# Shaping a minibinder for a bacterial putative endonuclease

The target is a putative endonuclease from bacteria.

Target sequence: MSNHSYWVYIVASGPSGWLYVGMTNDLIRRIGEHKHGQVDGYSRERGTDQLVWYEHHRYVDQAILREKRIKRWLRPWKFALIEEMNPQWADLYGGLMHFGDDKRTVATLHPK

Starting binder: QPKPISLSQQDYIVDRFQAKLMASGLASGDDDDSPGSLAAQRAYWKAFQQMLEQNADALAAEEEDNEDDPAGNAVIDDLIDKLVARLKAQ

Folding the sequences together gives this model.
Amino acid sequence: MSNHSYWVYIVASGPSGWLYVGMTNDLIRRIGEHKHGQVDGYSRERGTDQLVWYEHHRYVDQAILREKRIKRWLRPWKFALIEEMNPQWADLYGGLMHFGDDKRTVATLHPK
Amino acid sequence: QPKPISLSQQDYIVDRFQAKLMASGLASGDDDDSPGSLAAQRAYWKAFQQMLEQNADALAAEEEDNEDDPAGNAVIDDLIDKLVARLKAQ
Repeated sequence: MSNHSYWVYIVASGPSGWLYVGMTNDLIRRIGEHKHGQVDGYSRERGTDQLVWYEHHRYVDQAILREKRIKRWLRPWKFALIEEMNPQWADLYGGLMHFGDDKRTVATLHPK
Repeated sequence: QPKPISLSQQDYIVDRFQAKLMASGLASGDDDDSPGSLAAQRAYWKAFQQMLEQNADALAAEEEDNEDDPAGNAVIDDLIDKLVARLKAQ
């Protein structure tokens, strides 16, 4: 059990596009599922398959709560969150695949 | 020198701010992508982040008070009420 990695993430259809907020214990696999339309109908229909933001959490309770809260934010506030980490709205998925499973959280990169 | 407030407390304060913006009529839960609405909501977010920064010590003190004092909600609501009133006046 032990090594507990959970991710809250946002996938987008493009810059300032449709957004999907989710949570997973395996970010690489989950984003792959989004890219193949395998998560749900909303994400597939809107093409939210570009990873634009993510945040690591050690404890699942924190990840669940964070996901639920961000889902309810106004769209421009989600844009601001994304742009703080990823001003160009780049698809971050490629970087994950190059470095395997060892990821740092957005929280460790955020200013305090 | 006080530590920043936790992510959990930040999220709680965001929820309170969003609720009060909606109650005041400055925002709605609907997706309104008009340029004016998006710009206004981005400005509210910026003002809110500034409010958190300007009051970081007070908010950190409320979070670190281990006396189980619920007065932290009243401090938070007061700061948000003043911010919302200022935003409505603009």

All structures here are modeled, and the effects on binding are estimates that no experiment has tested.

## The first helix and the target's arginines

The first round swaps the binder's leucine 7 to isoleucine. Leu7 sits in the first helix and rests against the target's Arg66. According to the prediction, this variant binds better than the starting design, so it becomes the incumbent, the design on which further swaps are made. Ile7 touches the same arginine, so the contacts do not explain the gain. Its side chain branches closer to the backbone and may simply fit better along arginine's hydrocarbon stem.

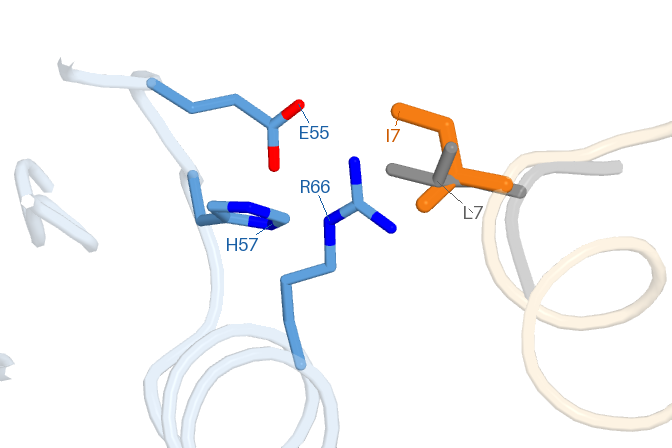
Leucine 7 to isoleucine, with the old side chain in gray, the new one in orange, and the target's Glu55, His57 and Arg66 in blue. In every panel, a dashed line is a polar contact in that particular model; the text follows the consensus of the predictions, so the two can differ.

Next come isoleucine 7 to histidine, aspartate 11 to glutamate, glutamine 18 to tryptophan and, in the second helix, tryptophan 45 to tyrosine. Ile7 touches the target's Arg66, with which Asp11 forms a salt bridge, a pairing of opposite charges. Gln18 hydrogen-bonds to the target's backbone at Arg72 and Leu74, and both it and Trp45 lie against the target's Trp73 and Trp77. Against the incumbent, predicted binding is far weaker. The variant cannot be placed reliably on the target, and no one swap can be blamed.

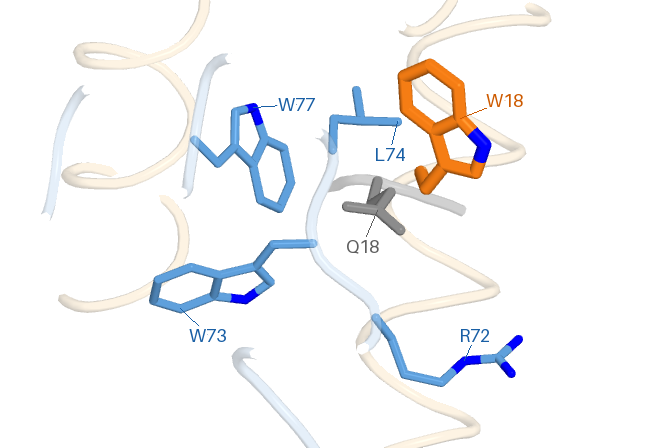
Glutamine 18 to tryptophan, beside the target's Arg72, Trp73, Leu74 and Trp77.

Another round changes serine 8, aspartate 11 and tyrosine 12 to tryptophan, and valine 14 to methionine. The first three surround the target's Arg69: Ser8 makes a backbone hydrogen bond to it, Asp11 leans on it and Tyr12 grazes it. Val14 meets the target's Trp73 and Trp77. The bottom line is much poorer predicted binding, with no dependable bound structure. Three bulky rings may crowd this stretch, and one replaces a charge that suits the arginines.

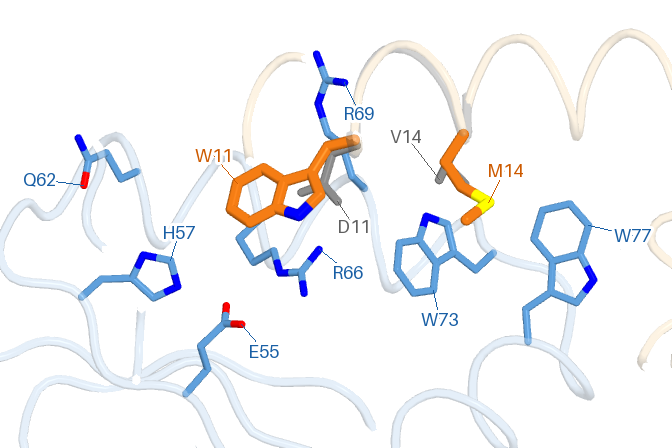
Aspartate 11 to tryptophan and valine 14 to methionine, near the target's Arg66, Arg69, Trp73 and Trp77.

Aspartate 11 to tyrosine is then combined with tyrosine 12 to glutamine, phenylalanine 17 to tyrosine and aspartate 30 to glutamine. Asp11 and Tyr12 face the target's arginines, Phe17 presses on its Trp77, and the loop residue Asp30 has no lasting partner. The variant is predicted to bind far worse than the incumbent, and its position on the target is uncertain. Losing the acid at 11 or adding a hydroxyl at 17 could each contribute.

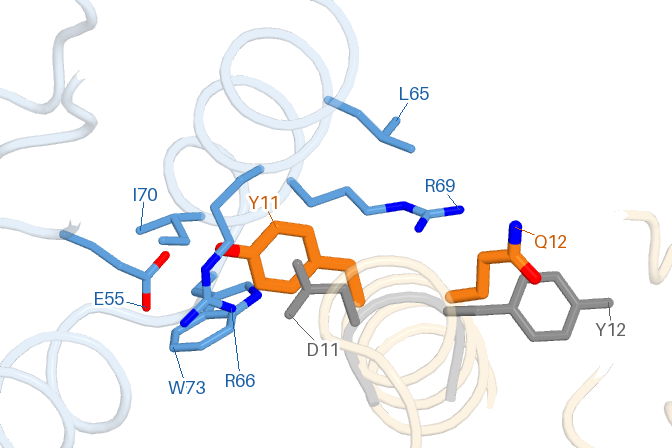
Aspartate 11 to tyrosine and tyrosine 12 to glutamine, overlaid on the incumbent's pose near the target's Arg66, Arg69 and Trp73.

Serine 8 to glutamate, made alone, replaces the residue whose backbone bonds to the target's Arg69. Compared with the incumbent, modeled binding is weaker. Glu8 only brushes the target's Gln62 and Arg69, the hydrogen bond is gone, and the binder's Arg42 loses touch with the target's Pro76 and Ala80. Those distant losses suggest a shift in how the binder sits. An acid placed near an arginine does not automatically make a salt bridge.

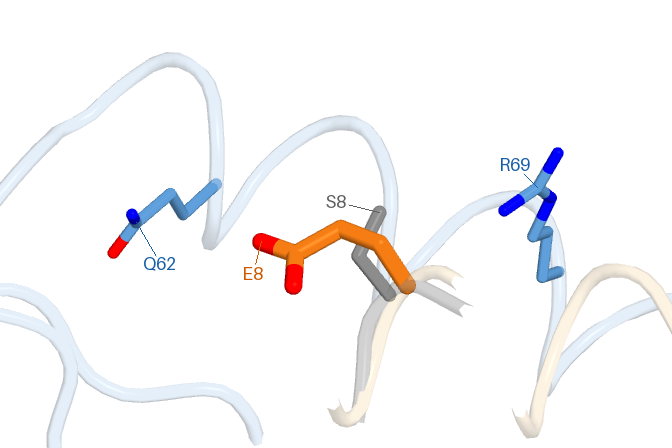
Serine 8 to glutamate, with the target's Gln62 and Arg69.

The next set is aspartate 11 to leucine, tyrosine 12 to arginine, aspartate 15 to glutamate and phenylalanine 17 to aspartate. Asp11 and Asp15 pair with the target's Arg66 and Arg69 respectively, Tyr12 skims the latter, and Phe17 covers the target's Trp77. The computed verdict is much poorer binding, and no convincing complex emerges. Plausibly the chemistry is mismatched twice, with more positive charge facing arginines and an acid facing an aromatic ring.

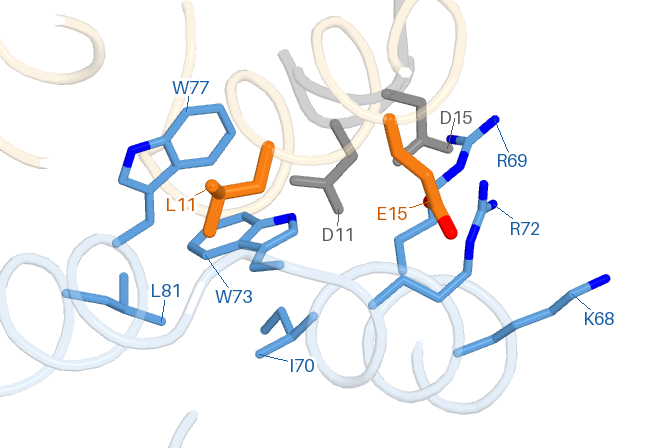
Aspartate 11 to leucine and aspartate 15 to glutamate, overlaid on the incumbent's pose near the target's Arg69, Arg72 and Trp73.

## The loop and the helices around it

Glycine 29 to isoleucine alters a binder loop position that has no regular contact with the target. The prediction has this variant binding worse than the incumbent. Ile29 finds no partner either, so contacts offer no explanation. Glycine allows backbone shapes that isoleucine resists, and the loop may need one.

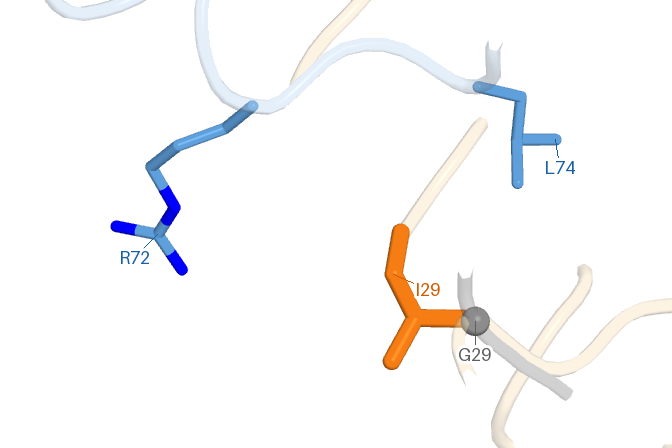
Glycine 29 to isoleucine, with the target's Arg72 and Leu74.

A round spanning two helices swaps aspartate 11 to glutamine, phenylalanine 17 to leucine, leucine 38 to alanine and arginine 42 to lysine. Asp11 and Phe17 hold the target's Arg66 and Trp77. Leu38 and Arg42 rest on the target's Pro76, and Arg42 also pairs with its Glu83. Relative to the incumbent, expected binding is far weaker, with no well-defined placement. The swaps look mild, but removing a charge while trimming several packing side chains may add up.

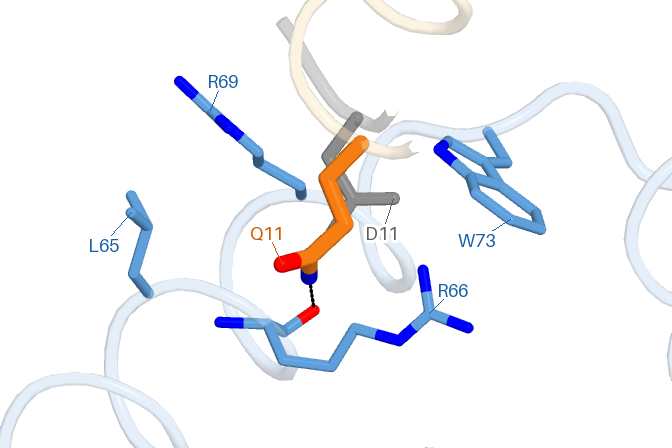
Aspartate 11 to glutamine, among the target's Leu65, Arg66, Arg69 and Trp73.

Larger rings arrive with aspartate 11 to tyrosine, valine 14 to tyrosine and phenylalanine 17 to tryptophan, alongside arginine 42 to isoleucine. Val14 and Phe17 share the target's Trp77, while Asp11 and Arg42 bridge to its Arg66 and Glu83. The upshot is much poorer predicted binding. The bound arrangement is unresolved, but neither salt bridge can form, and the rings may overfill the space around the target's tryptophans.

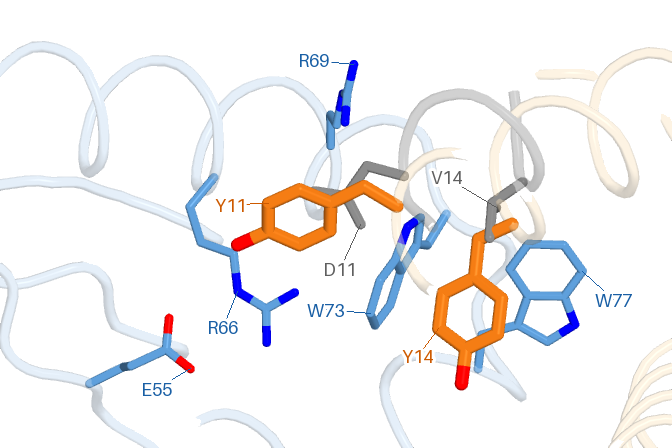
Aspartate 11 to tyrosine and valine 14 to tyrosine, facing the target's Arg66, Arg69, Trp73 and Trp77.

Back in the loop, aspartate 31 to glutamate lengthens an acid with no consistent target contact. By the prediction, the variant binds about as well as the incumbent, which stays. Glu31 does reach the target's Arg75, lying against it and forming a salt bridge. The cost of shedding water and pinning down a flexible side chain may cancel the benefit.

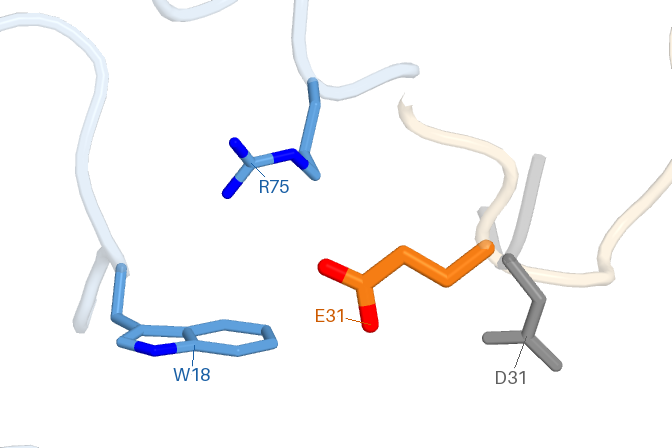
Aspartate 31 to glutamate, with the target's Trp18 and Arg75.

Isoleucine 7 to tyrosine comes next, with serine 8 to aspartate, glutamine 18 to tryptophan and arginine 42 to aspartate. The old residues engage, in order, the target's Arg66, its Arg69, its backbone at Arg72 and Leu74, and its Glu83. Versus the incumbent, computed binding is far weaker, and there is no trustworthy fit to inspect. Possible causes include repulsion between Asp42 and the target's Glu83, and excess bulk at position 18.

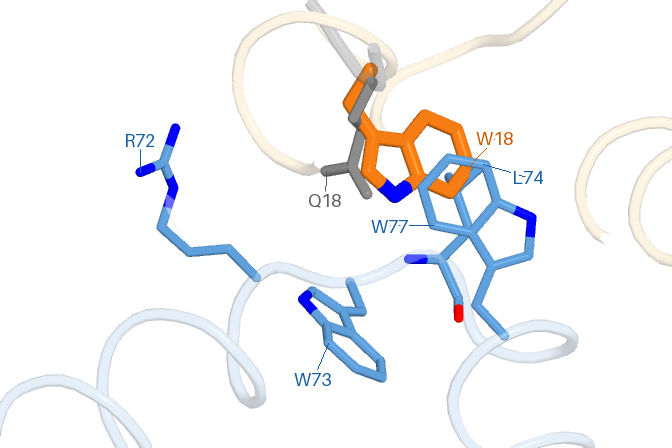
Glutamine 18 to tryptophan, overlaid on the incumbent's pose beside the target's Arg72, Trp73, Leu74 and Trp77.

Aspartate 78 to serine removes a charge from the binder's third helix, at a site without sustained target contact. The bottom line is that predicted binding is essentially unaffected, and the swap is not kept. Ser78 also stays out of the interface, which probably explains the indifference.

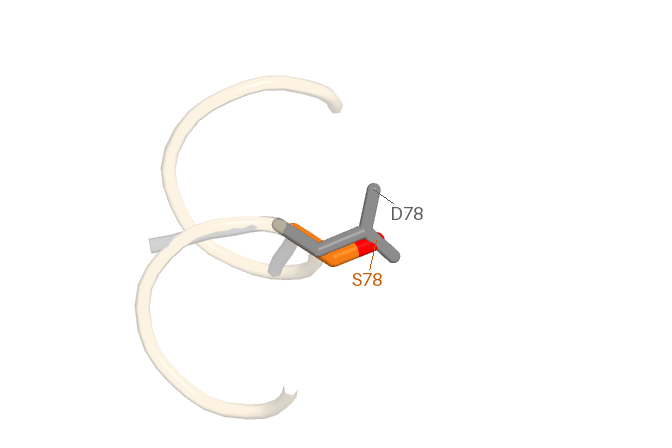
Aspartate 78 to serine, with no target residue close enough to draw.

## Around the target's Leu74 and Trp77

Phenylalanine 17 to valine changes just one residue lying against the target's Trp77. According to the prediction, this variant binds far worse than the incumbent. It has no reliable placement, and here the loss belongs to a single swap. Valine is nonpolar too, but it probably cannot reach or cover the tryptophan as a flat ring does, and it is less comfortable in a helix.

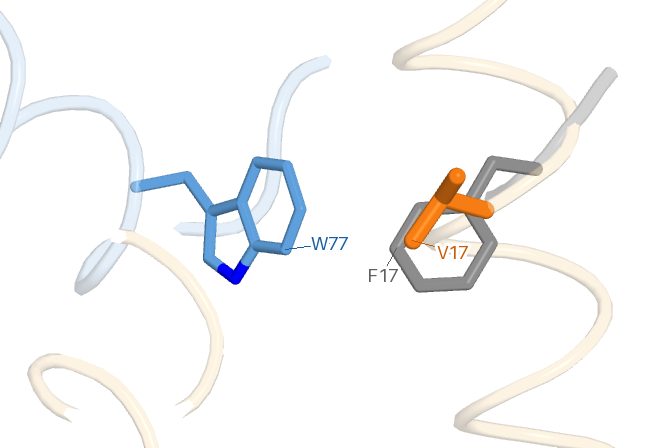
Phenylalanine 17 to valine, next to the target's Trp77.

The following round makes tyrosine 12 to arginine, aspartate 15 to phenylalanine, methionine 22 to valine and glutamine 41 to asparagine. Tyr12 grazes the target's Arg69, and Asp15 pairs with it. Met22 skims the target's Leu74, while Gln41 contacts its Leu74 and Pro76 and makes a backbone hydrogen bond to its Trp77. Set against the incumbent, modeled binding is weaker.

Arg12 now puts a like charge near the target's Arg69, and Phe15 trades the salt bridge for contact with the target's Arg72. Val22 and Asn41 both lose the target's Leu74, although Asn41 keeps its other contacts. Repulsion and thinner packing are both plausible costs.

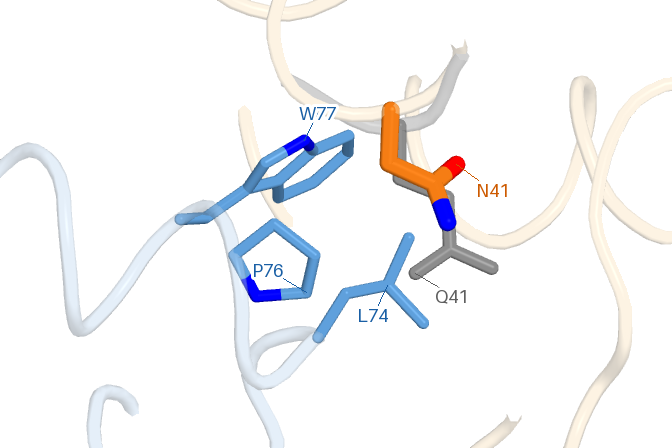
Glutamine 41 to asparagine, with the target's Leu74, Pro76 and Trp77.

Another combination is valine 14 to threonine, aspartate 15 to alanine, glutamine 18 to leucine and leucine 38 to isoleucine. Val14 touches the target's Trp73 and Trp77, Asp15 pairs with its Arg69, Gln18 bonds to its backbone amid Trp73, Leu74 and Trp77, and Leu38 meets its Pro76. The verdict is improved predicted binding, and all four swaps join Ile7 in the new incumbent.

Thr14 and Ile38 keep their predecessors' partners, while Ala15 leaves the interface. Leu18 gives up the hydrogen bonds and the target's Trp73 but stays against its Leu74 and Trp77. Elsewhere, the binder's Ala27 gains the target's Leu74, and Arg42 moves from the target's Pro76 and Ala80 to its Phe79. A medium nonpolar side chain at 18 may suit this greasy patch, though the credit cannot be divided. In this combination, the salt bridge from position 15 appears dispensable.

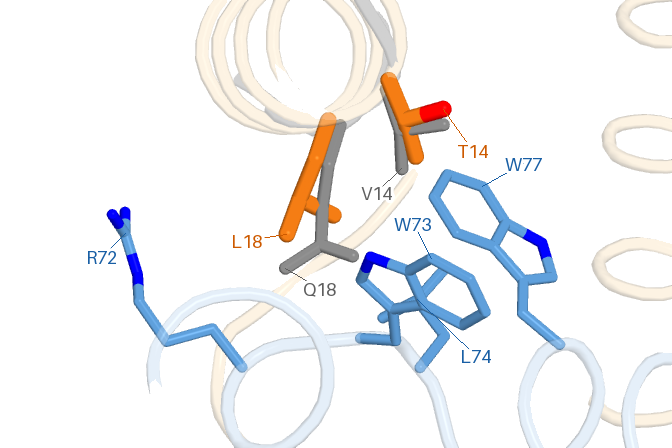
Glutamine 18 to leucine and valine 14 to threonine, with the target's Arg72, Trp73, Leu74 and Trp77.

On that design come leucine 21 to glutamate, aspartate 33 to serine, arginine 42 to tryptophan and tyrosine 44 to leucine. Leu21 rests on the target's Trp77, which Tyr44 touches only lightly, and Asp33 and Arg42 pair with the target's Arg75 and Glu83. Next to the incumbent, expected binding is far weaker, with no clear docking position. The swaps remove the charges for those bridges and put a new charge beside a tryptophan, and either could matter.

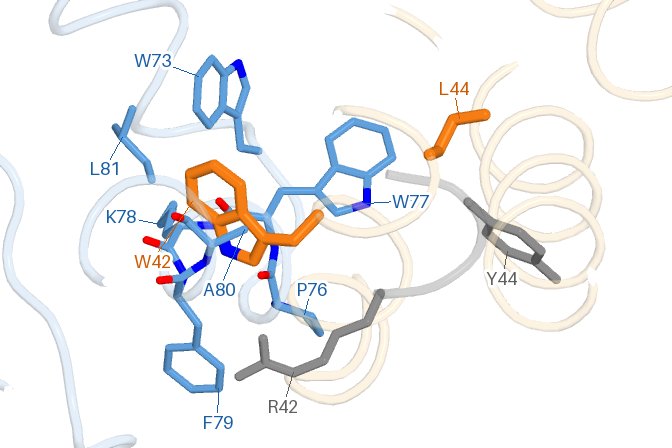
Arginine 42 to tryptophan and tyrosine 44 to leucine, overlaid on the incumbent's pose near the target's Pro76, Trp77, Phe79 and Ala80.

A round centered on the loop swaps alanine 27 to glycine, aspartate 31 to leucine, aspartate 33 to asparagine and glutamine 41 to asparagine. Ala27 and Gln41 both touch the target's Leu74, and in this incumbent Asp31 has joined Asp33 in pairing with the target's Arg75. The net result is much poorer computed binding, without a credible bound structure. Neutralizing the loop's grip on that arginine may be responsible, as may the shorter side chains at 27 and 41.

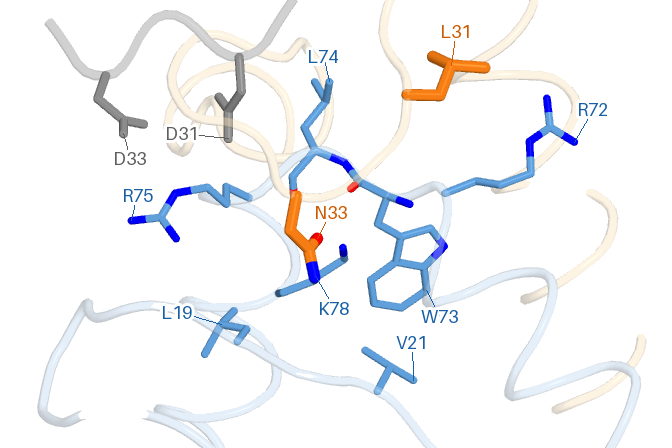
Aspartate 31 to leucine and aspartate 33 to asparagine, overlaid on the incumbent's pose near the target's Leu74, Arg75 and Lys78.

Leucine 21 to aspartate, on its own, changes another neighbor of the target's Trp77. The variant is predicted to bind far worse than the incumbent, and it cannot be positioned with any certainty. A short acid probably loses the nonpolar contact and resists burial against the ring. That fits the earlier set containing Glu21.

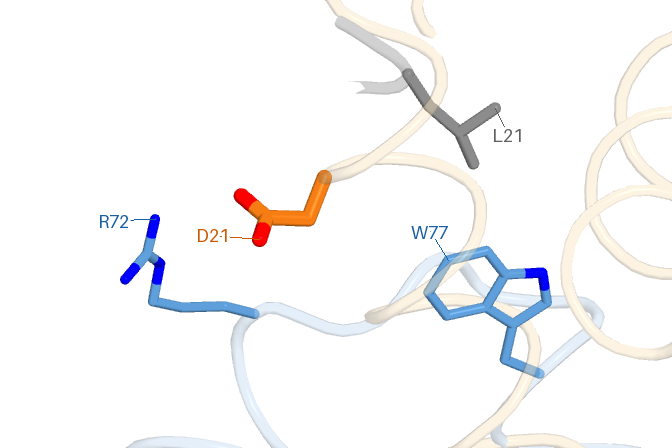
Leucine 21 to aspartate, overlaid on the incumbent's pose with the target's Arg72 and Trp77.

Alanine 56 to serine adds a hydroxyl in the second helix, at a position with no persistent target contact. Against the incumbent, predicted binding is about equivalent, so alanine stays. Ser56 likewise has no partner, presumably leaving the interface undisturbed.

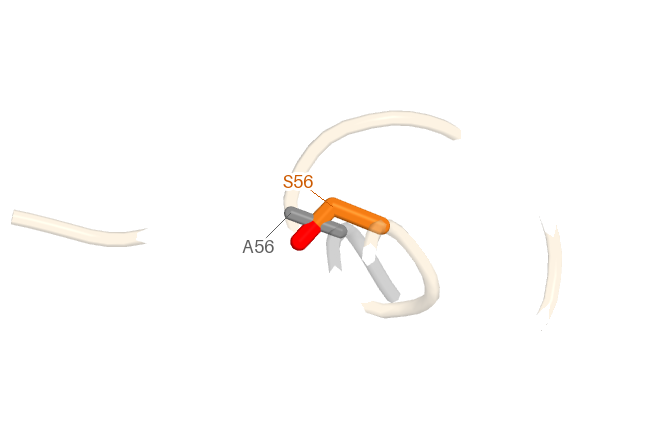
Alanine 56 to serine, with no target residue near enough to show.

## The interface as a whole

The best design carries leucine 7 to isoleucine, valine 14 to threonine, aspartate 15 to alanine, glutamine 18 to leucine and leucine 38 to isoleucine. It is predicted to bind far better than the start, with a confidently modeled interface.

Final binder: QPKPISISQQDYITARFLAKLMASGLASGDDDDSPGSIAAQRAYWKAFQQMLEQNADALAAEEEDNEDDPAGNAVIDDLIDKLVARLKAQ

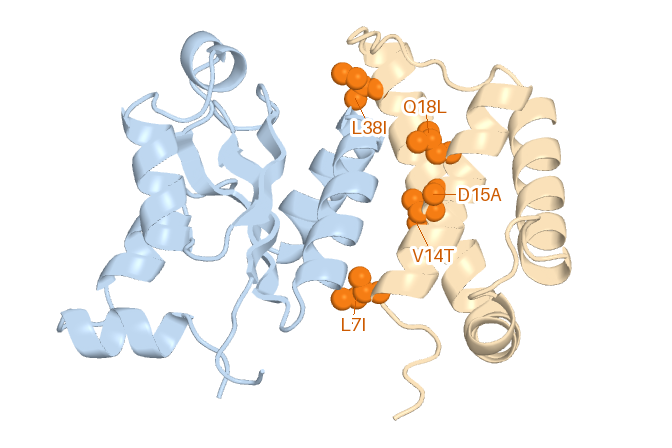
The final complex, with the target in pale blue, the binder in pale orange, and side chains that differ from the start as orange spheres.

The predictions favor a largely nonpolar cradle for the target's Trp77, built from the binder's Thr14, Phe17, Leu18, Leu21 and Trp45. The clearest evidence, from single swaps, supports phenylalanine at 17 and a nonpolar side chain at 21. A compact residue at 14 and leucine at 18 are supported only as part of a group. The binder's Ala27, Ile38 and Gln41 extend the packing over the target's Leu74 and Pro76.

Around that core, the favored design matches charges: Asp11 with the target's Arg66, Asp31 and Asp33 with its Arg75, and Arg42 with its Glu83. Every variant that replaces Asp11 or Arg42 is predicted to bind far worse, though always with other swaps present. At position 7, isoleucine is preferred to leucine against the target's Arg66.

The predictions argue against shrinking Phe17, putting acids beside the target's Trp77, and introducing glutamate at 8 or isoleucine at 29. Less directly, they discourage loading the first helix with large rings or facing the target's Arg69 with a positive charge. They also give no automatic reward for an extra salt bridge, so the safer priority is to preserve the fit around the target's tryptophans.